# Fitting a helical minibinder to a winged helix-turn-helix domain

How can a binder cover a surface where greasy side chains, which favor burial, lie beside charged ones, which favor water? The strands and loops of this site pose that problem. The target is a winged helix-turn-helix domain-containing protein from Actinomycetes, possibly just one domain of it.

Target sequence: MLPENDDDDVGPHPDIRPGAPTPLYEQVADLIEARVRAGELKVESRLPAERDLRDYYGVAYVTIRRAMEILRERGTVQTVHGRGTFVVRMPRSK

Starting binder, 90 residues: SSSAEEEEKKKEIQELMRLAKQLIEKIKAGEAEESNLSLLKVIVKELEEDVKDGGIVDEELKKEVEELIKEAKEVLKKAREKKKKAEEEQ

Here is the predicted structure of the unmutated complex.
Amino acid sequence: MLPENDDDDVGPHPDIRPGAPTPLYEQVADLIEARVRAGELKVESRLPAERDLRDYYGVAYVTIRRAMEILRERGTVQTVHGRGTFVVRMPRSK
Amino acid sequence: SSSAEEEEKKKEIQELMRLAKQLIEKIKAGEAEESNLSLLKVIVKELEEDVKDGGIVDEELKKEVEELIKEAKEVLKKAREKKKKAEEEQ
Repeated sequence: MLPENDDDDVGPHPDIRPGAPTPLYEQVADLIEARVRAGELKVESRLPAERDLRDYYGVAYVTIRRAMEILRERGTVQTVHGRGTFVVRMPRSK
Repeated sequence: SSSAEEEEKKKEIQELMRLAKQLIEKIKAGEAEESNLSLLKVIVKELEEDVKDGGIVDEELKKEVEELIKEAKEVLKKAREKKKKAEEEQ
């Protein structure tokens, strides 16, 4: 994938490594948790919409959806139907 | 249609209330970990905004929401006080 973002192309978030062995969706989940640990995304706050996260990280929408599934499985976020996805716990350090 | 929109909004609010009630029961039972407390706080804020913005047209539902908010806040306060007291005794 070229690093040019027209519609669904990768935008170049500097910490995304497309060639690394870690799947992109896991990389996104880890980066979101790092933002929570750094205080940039606060516990009890609503995450940006998935479309905005897609644009921010420069990855496909399906990658964002899979990252959200990982975060829910880890217990870091909870999705409240009709209201969005919220940070509900300070994530553990990797 | 205002009737269809009102019914969809009512369903959404009732789902929030159901989740809040589940969290209240978990917290009363001693499951007061960060995620349960945080999620209940989030839901209370969402419901307060619905009440404030006039988004709850049904007066009976609005009263039920207001009563649930009050109960949730009392549960959260008691959970905080219980943790503080336990820390002081240890």

All structures and binding effects here are computed, and only experiments could confirm them. Every mutation is in the binder, and each mutant is compared with the parent sequence, the best design so far.

## Ser35Tyr, Ser38Phe, Glu46Arg

On helix 2, Ser35 and Ser38 touch target Val88, while Glu46 pairs with target Arg46 and Arg83. What happens with tyrosine in place of Ser35, phenylalanine in place of Ser38 and arginine in place of Glu46?

The predicted loss is large, and the binder has no reliable placement. Crowding and charge repulsion may both contribute.

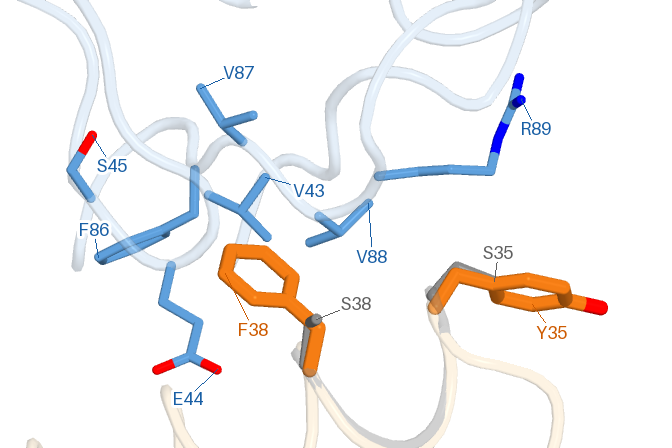
Ser35Tyr and Ser38Phe overlaid on the parent's pose near target Val88, with old side chains gray, new ones orange and target residues blue. Each close-up shows one of several predicted models, with close polar atoms joined by dashes; the text goes by what most predictions agree on, which may be fewer bonds.

## Glu12Val, Leu39Pro, Lys41Arg

Glu12 on helix 1 pairs with target Arg83; on helix 2, Leu39 touches target Gln78 and Val88, and Lys41 pairs with target Glu44. What about valine in place of Glu12, proline in place of Leu39 and arginine in place of Lys41?

Predicted binding is greatly reduced. Pro39 and Arg41 keep those partners, but Val12 meets Arg83 without a salt bridge, and proline probably strains the helix.

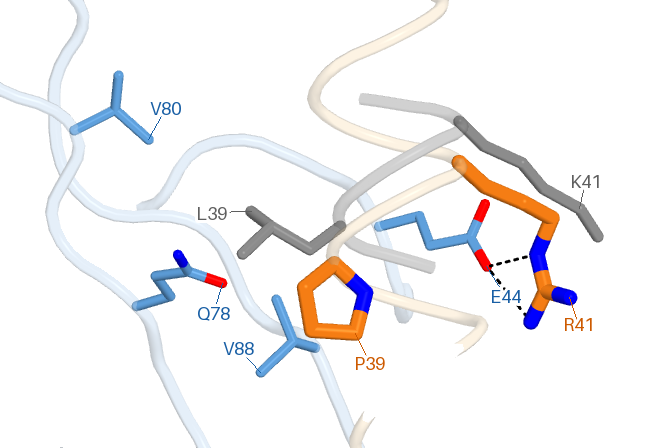
Leu39Pro and Lys41Arg beside target Glu44, Gln78 and Val88.

## Glu12Gln, Glu46Lys, Asp50Asn

Three binder acids pair with target Arg83. What follows from glutamine in place of Glu12, lysine in place of Glu46 and asparagine in place of Asp50?

This mutant is far less likely to bind, by the model. It finds no convincing position, plausibly because Arg83 loses all three acidic partners.

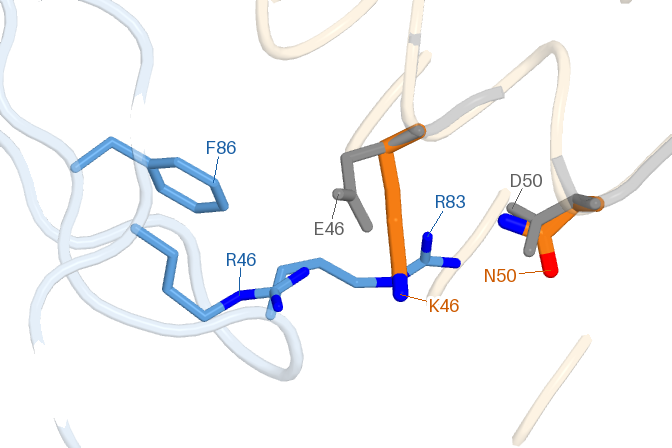
Glu46Lys and Asp50Asn overlaid on the parent's pose near target Arg46 and Arg83.

## Ile13Leu, Glu34Ala, Leu39Val

Ile13 grazes target Arg83, Glu34 contacts target Arg89 and the Met90 backbone, and Leu39 meets target Gln78 and Val88. How do leucine in place of Ile13, alanine in place of Glu34 and valine in place of Leu39 fare?

The modelled interaction gets much weaker. Val39 keeps both partners, but Leu13 and Ala34 have none, and binder Glu12 and Leu16 release Arg83. These losses probably add up.

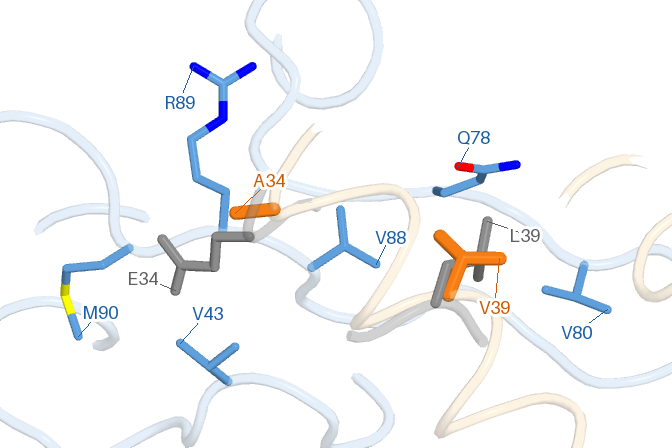
Leu39Val and Glu34Ala beside target Gln78, Val88, Arg89 and Met90.

## Ser38Ala, Lys45Arg

Ser38 hydrogen-bonds to the backbone of target Val88, while Lys45, also on helix 2, has no lasting contact. What comes of alanine in place of Ser38 and arginine in place of Lys45?

Predicted binding is improved, and this becomes the parent sequence. Ala38 loses the hydrogen bond but still rests on Val88, while Arg45 hydrogen-bonds to the backbone of target Glu44. That bond, alanine's preference for helices, or both may be responsible.

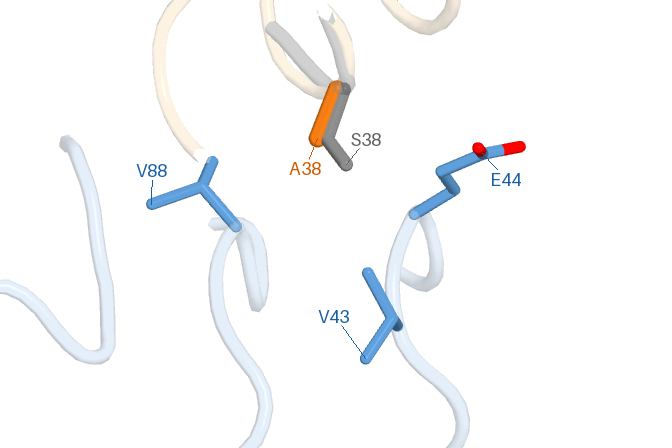
Ser38Ala beside target Val43, Glu44 and Val88.

## Glu12Ser, Glu34Tyr, Glu46Lys

Glu12 and Glu46 pair with target Arg83, and Glu34 holds target Arg89 and Met90. What about serine in place of Glu12, tyrosine in place of Glu34 and lysine in place of Glu46?

The set is predicted to destabilize the complex severely. No dependable arrangement emerges, perhaps because Arg83 again faces fewer acids and an added positive charge.

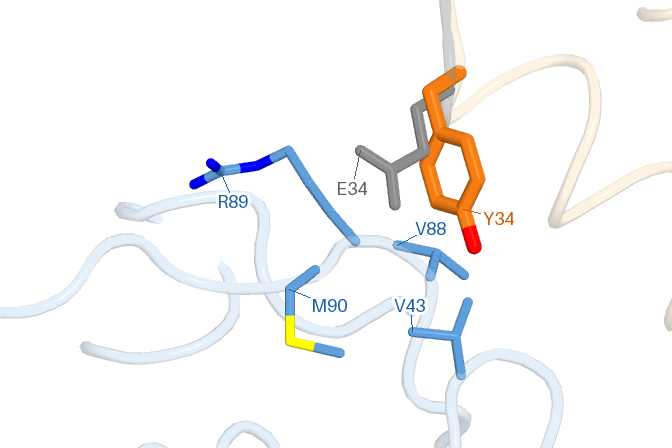
Glu34Tyr overlaid on the parent's pose near target Arg89 and Met90.

## Glu46Leu, Val75Ala

Glu46 pairs with target Arg83, while Val75 on helix 3 has no regular target partner. What do leucine in place of Glu46 and alanine in place of Val75 do?

Predicted binding is essentially unchanged, so the parent stays. Leu46 lies against target Arg83 and Phe86, possibly offsetting the lost salt bridge and the contacts that binder Leu16 and Glu34 give up.

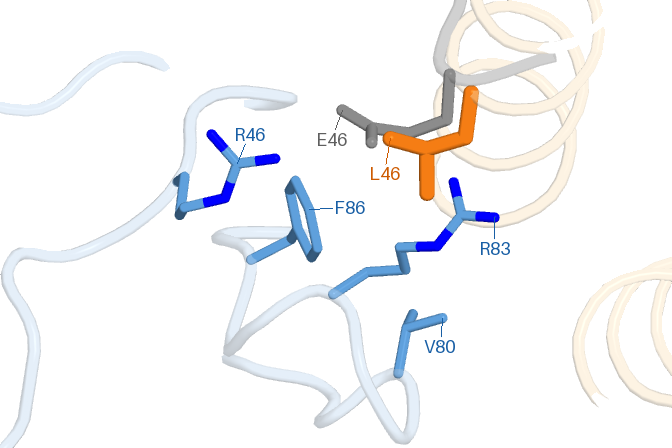
Glu46Leu beside target Arg83 and Phe86.

## Glu12Gln, Ile13Leu, Glu46Tyr

Target Arg83 pairs with binder Glu12 and Glu46 and brushes Ile13. What happens with glutamine in place of Glu12, leucine in place of Ile13 and tyrosine in place of Glu46?

A large predicted loss follows. Tyr46 reaches target Arg83 and Phe86, but Gln12 and Leu13 disengage. Removing two salt bridges together may cost too much.

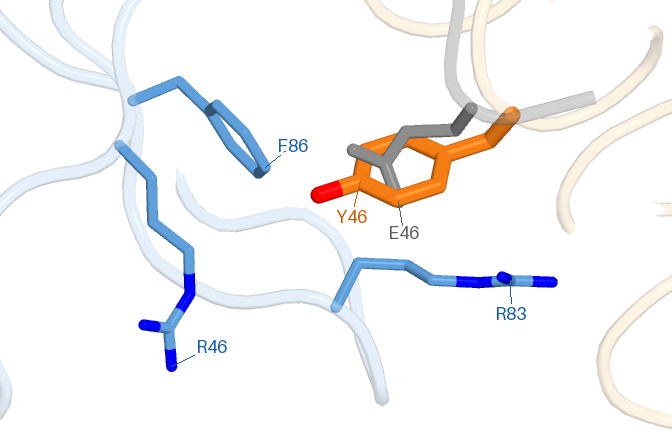
Glu46Tyr beside target Arg46, Arg83 and Phe86.

## Glu12Arg, Glu34Gln, Arg45Lys

Glu12 pairs with target Arg83; Glu34 and Arg45 bond to the target backbone at Met90 and Glu44. How do arginine in place of Glu12, glutamine in place of Glu34 and lysine in place of Arg45 fare?

Predicted binding is reduced. Gln34 still touches target Arg89, but both backbone bonds vanish, and Arg12 probably repels Arg83.

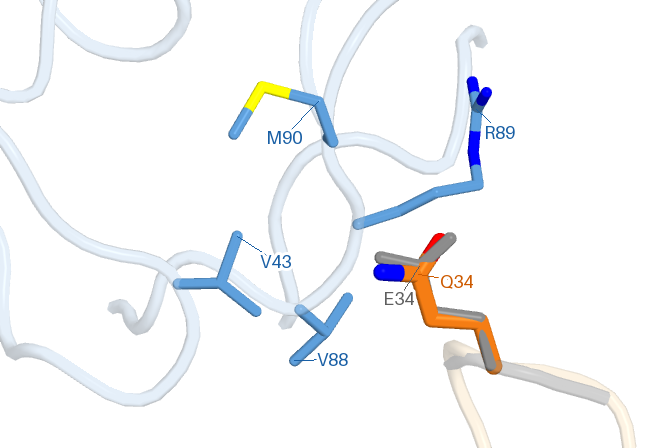
Glu34Gln beside target Arg89 and Met90.

## Leu39Asn, Val42Asp, Asp50Glu

Leu39 covers target Gln78 and Val88, Val42 covers target Glu44 and Phe86, and Asp50 pairs with target Arg83. What about asparagine in place of Leu39, aspartate in place of Val42 and glutamate in place of Asp50?

By the model, binding is far less likely, with no trustworthy placement. Polar groups probably suit this greasy patch poorly, and Asp42 may repel Glu44.

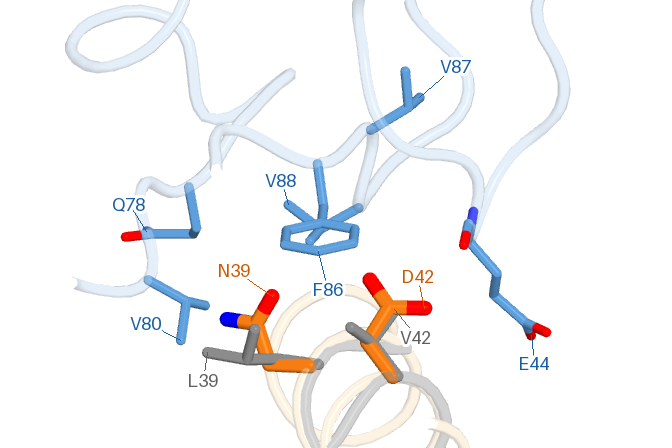
Leu39Asn and Val42Asp overlaid on the parent's pose near target Glu44, Phe86 and Val88.

## Leu16Met, Glu46Leu, Gly55Arg

Leu16 on helix 1 and Glu46 contact target Arg83; Gly55, in a loop, has no lasting partner. What follows from methionine in place of Leu16, leucine in place of Glu46 and arginine in place of Gly55?

The result is a predicted gain, and all three enter the parent sequence. Met16 spans target Val80 and Arg83, Leu46 meets target Arg83 and Phe86, and Arg55 stays free. Broader nonpolar contact may explain it, though no single mutation can be credited.

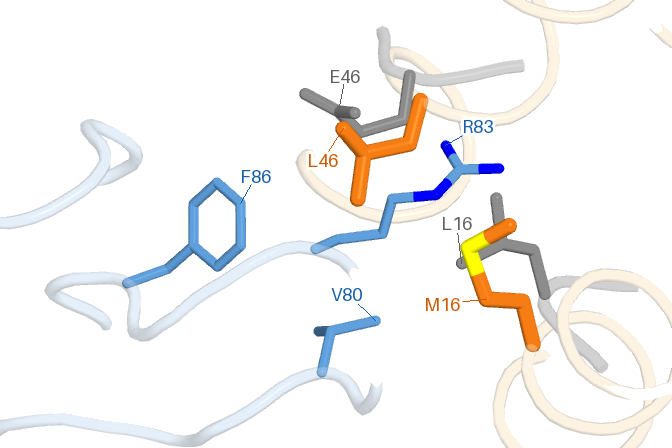
Glu46Leu and Leu16Met beside target Val80, Arg83 and Phe86.

## Glu15Ser, Lys41Arg

Glu15 skims target His81, and Lys41 pairs with target Glu44. What do serine in place of Glu15 and arginine in place of Lys41 do?

The modelled interaction stays about level, and neither is kept. Ser15 loses a marginal contact, while Arg41 preserves the salt bridge.

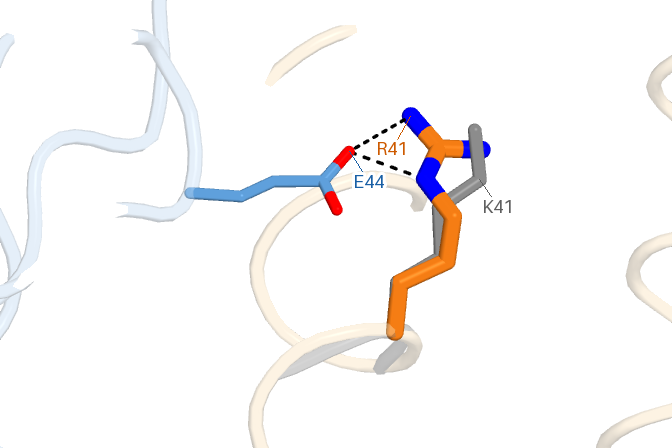
Lys41Arg beside target Glu44.

## Met17Leu, Lys41Arg

Met17 on helix 1 lacks a steady target partner; Lys41 has target Glu44. What comes of leucine in place of Met17 and arginine in place of Lys41?

Predicted binding is about the same, so the parent stands. Arg41 pairs with Glu44, suggesting that either positive side chain serves.

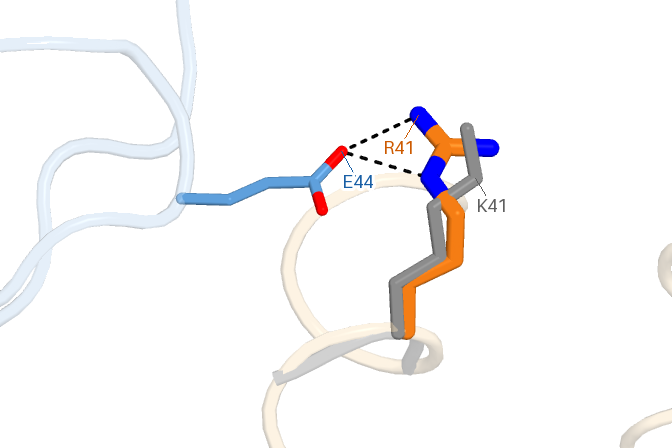
Lys41Arg near target Glu44.

## Ser35Phe, Asp50Trp

Ser35 touches target Val88, and Asp50 pairs with target Arg83. How do phenylalanine in place of Ser35 and tryptophan in place of Asp50 fare?

They are predicted to destabilize the complex greatly, leaving its geometry uncertain. The rings may not fit, and tryptophan cannot form a salt bridge.

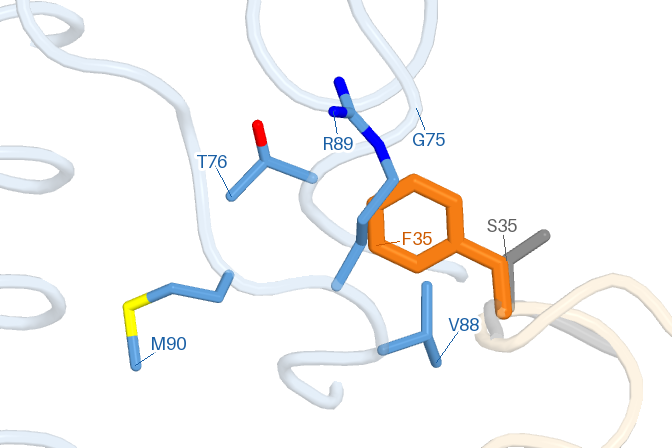
Ser35Phe overlaid on the parent's pose near target Val88 and Met90.

## Arg18Lys, Lys41Arg

Arg18 on helix 1 makes no persistent target contact, while Lys41 meets target Glu44. What about lysine in place of Arg18 and arginine in place of Lys41?

There is no clear predicted gain or loss, and neither is adopted. Charges and contacts are conserved, which likely explains it.

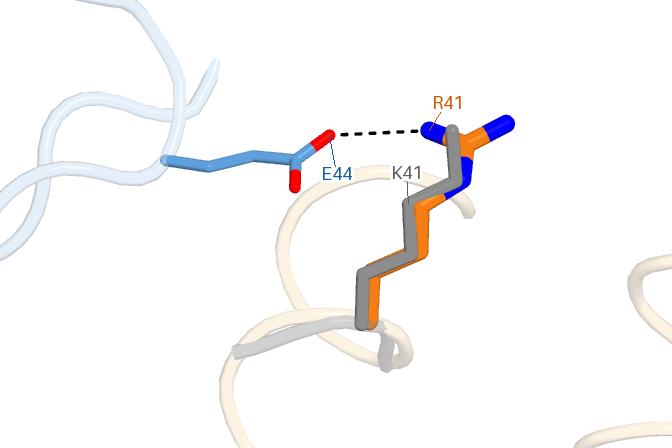
Lys41Arg with target Glu44.

## Glu8Asp, Glu15His, Leu39Ala

Glu8 and Glu15 on helix 1 graze target His81; Leu39 covers target Gln78 and Val88. What happens with aspartate in place of Glu8, histidine in place of Glu15 and alanine in place of Leu39?

The modelled interaction gets weaker. Asp8 disengages and His15 settles against His81, while Ala39 keeps only Gln78. Losing its Val88 contact may outweigh the new packing.

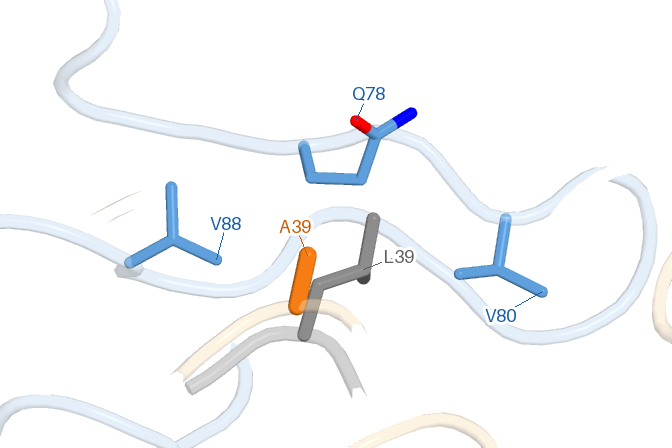
Leu39Ala beside target Gln78, Val80 and Val88.

## Leu23Val, Lys41Arg

Leu23 on helix 1 has no regular target contact; Lys41 pairs with target Glu44. What follows from valine in place of Leu23 and arginine in place of Lys41?

Predicted binding is effectively unchanged, and the parent remains. Arg41 keeps the salt bridge, and binder Ala38 also touches Glu44, without evident benefit.

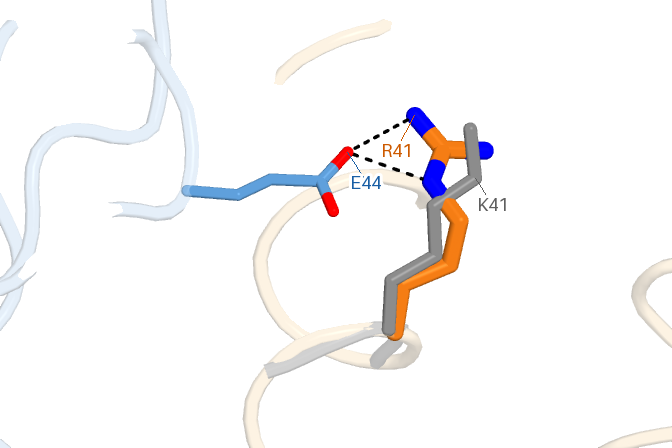
Lys41Arg next to target Glu44.

## What this target wants

The best design by prediction carries Met16, Ala38, Arg45, Leu46 and Arg55.

Its sequence: SSSAEEEEKKKEIQEMMRLAKQLIEKIKAGEAEESNLALLKVIVRLLEEDVKDGRIVDEELKKEVEELIKEAKEVLKKAREKKKKAEEEQ

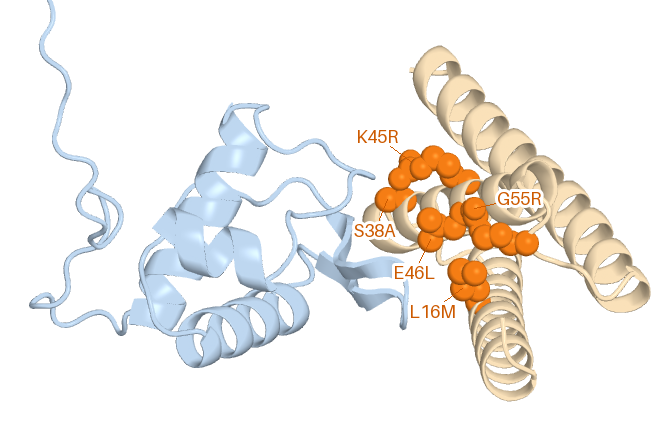
The final complex, with the target pale blue, the binder pale orange and side chains changed from the start as orange spheres.

The predictions favor a nonpolar center: binder Met16, Leu39, Val42 and Leu46 across target Val80, Phe86 and Val88, with small residues at binder positions 35 and 38. Around it, they favor acids at 12 and 50 for target Arg83, lysine or arginine at 41 for target Glu44, and Glu34 and Arg45 for hydrogen bonds to the target backbone.

They disfavor positive charge at binder positions 12 and 46, rings at 35, 38 and 50, proline or shorter or polar side chains at 39, and an acid at 42. Every mutant combines mutations, so each of these preferences is an inference.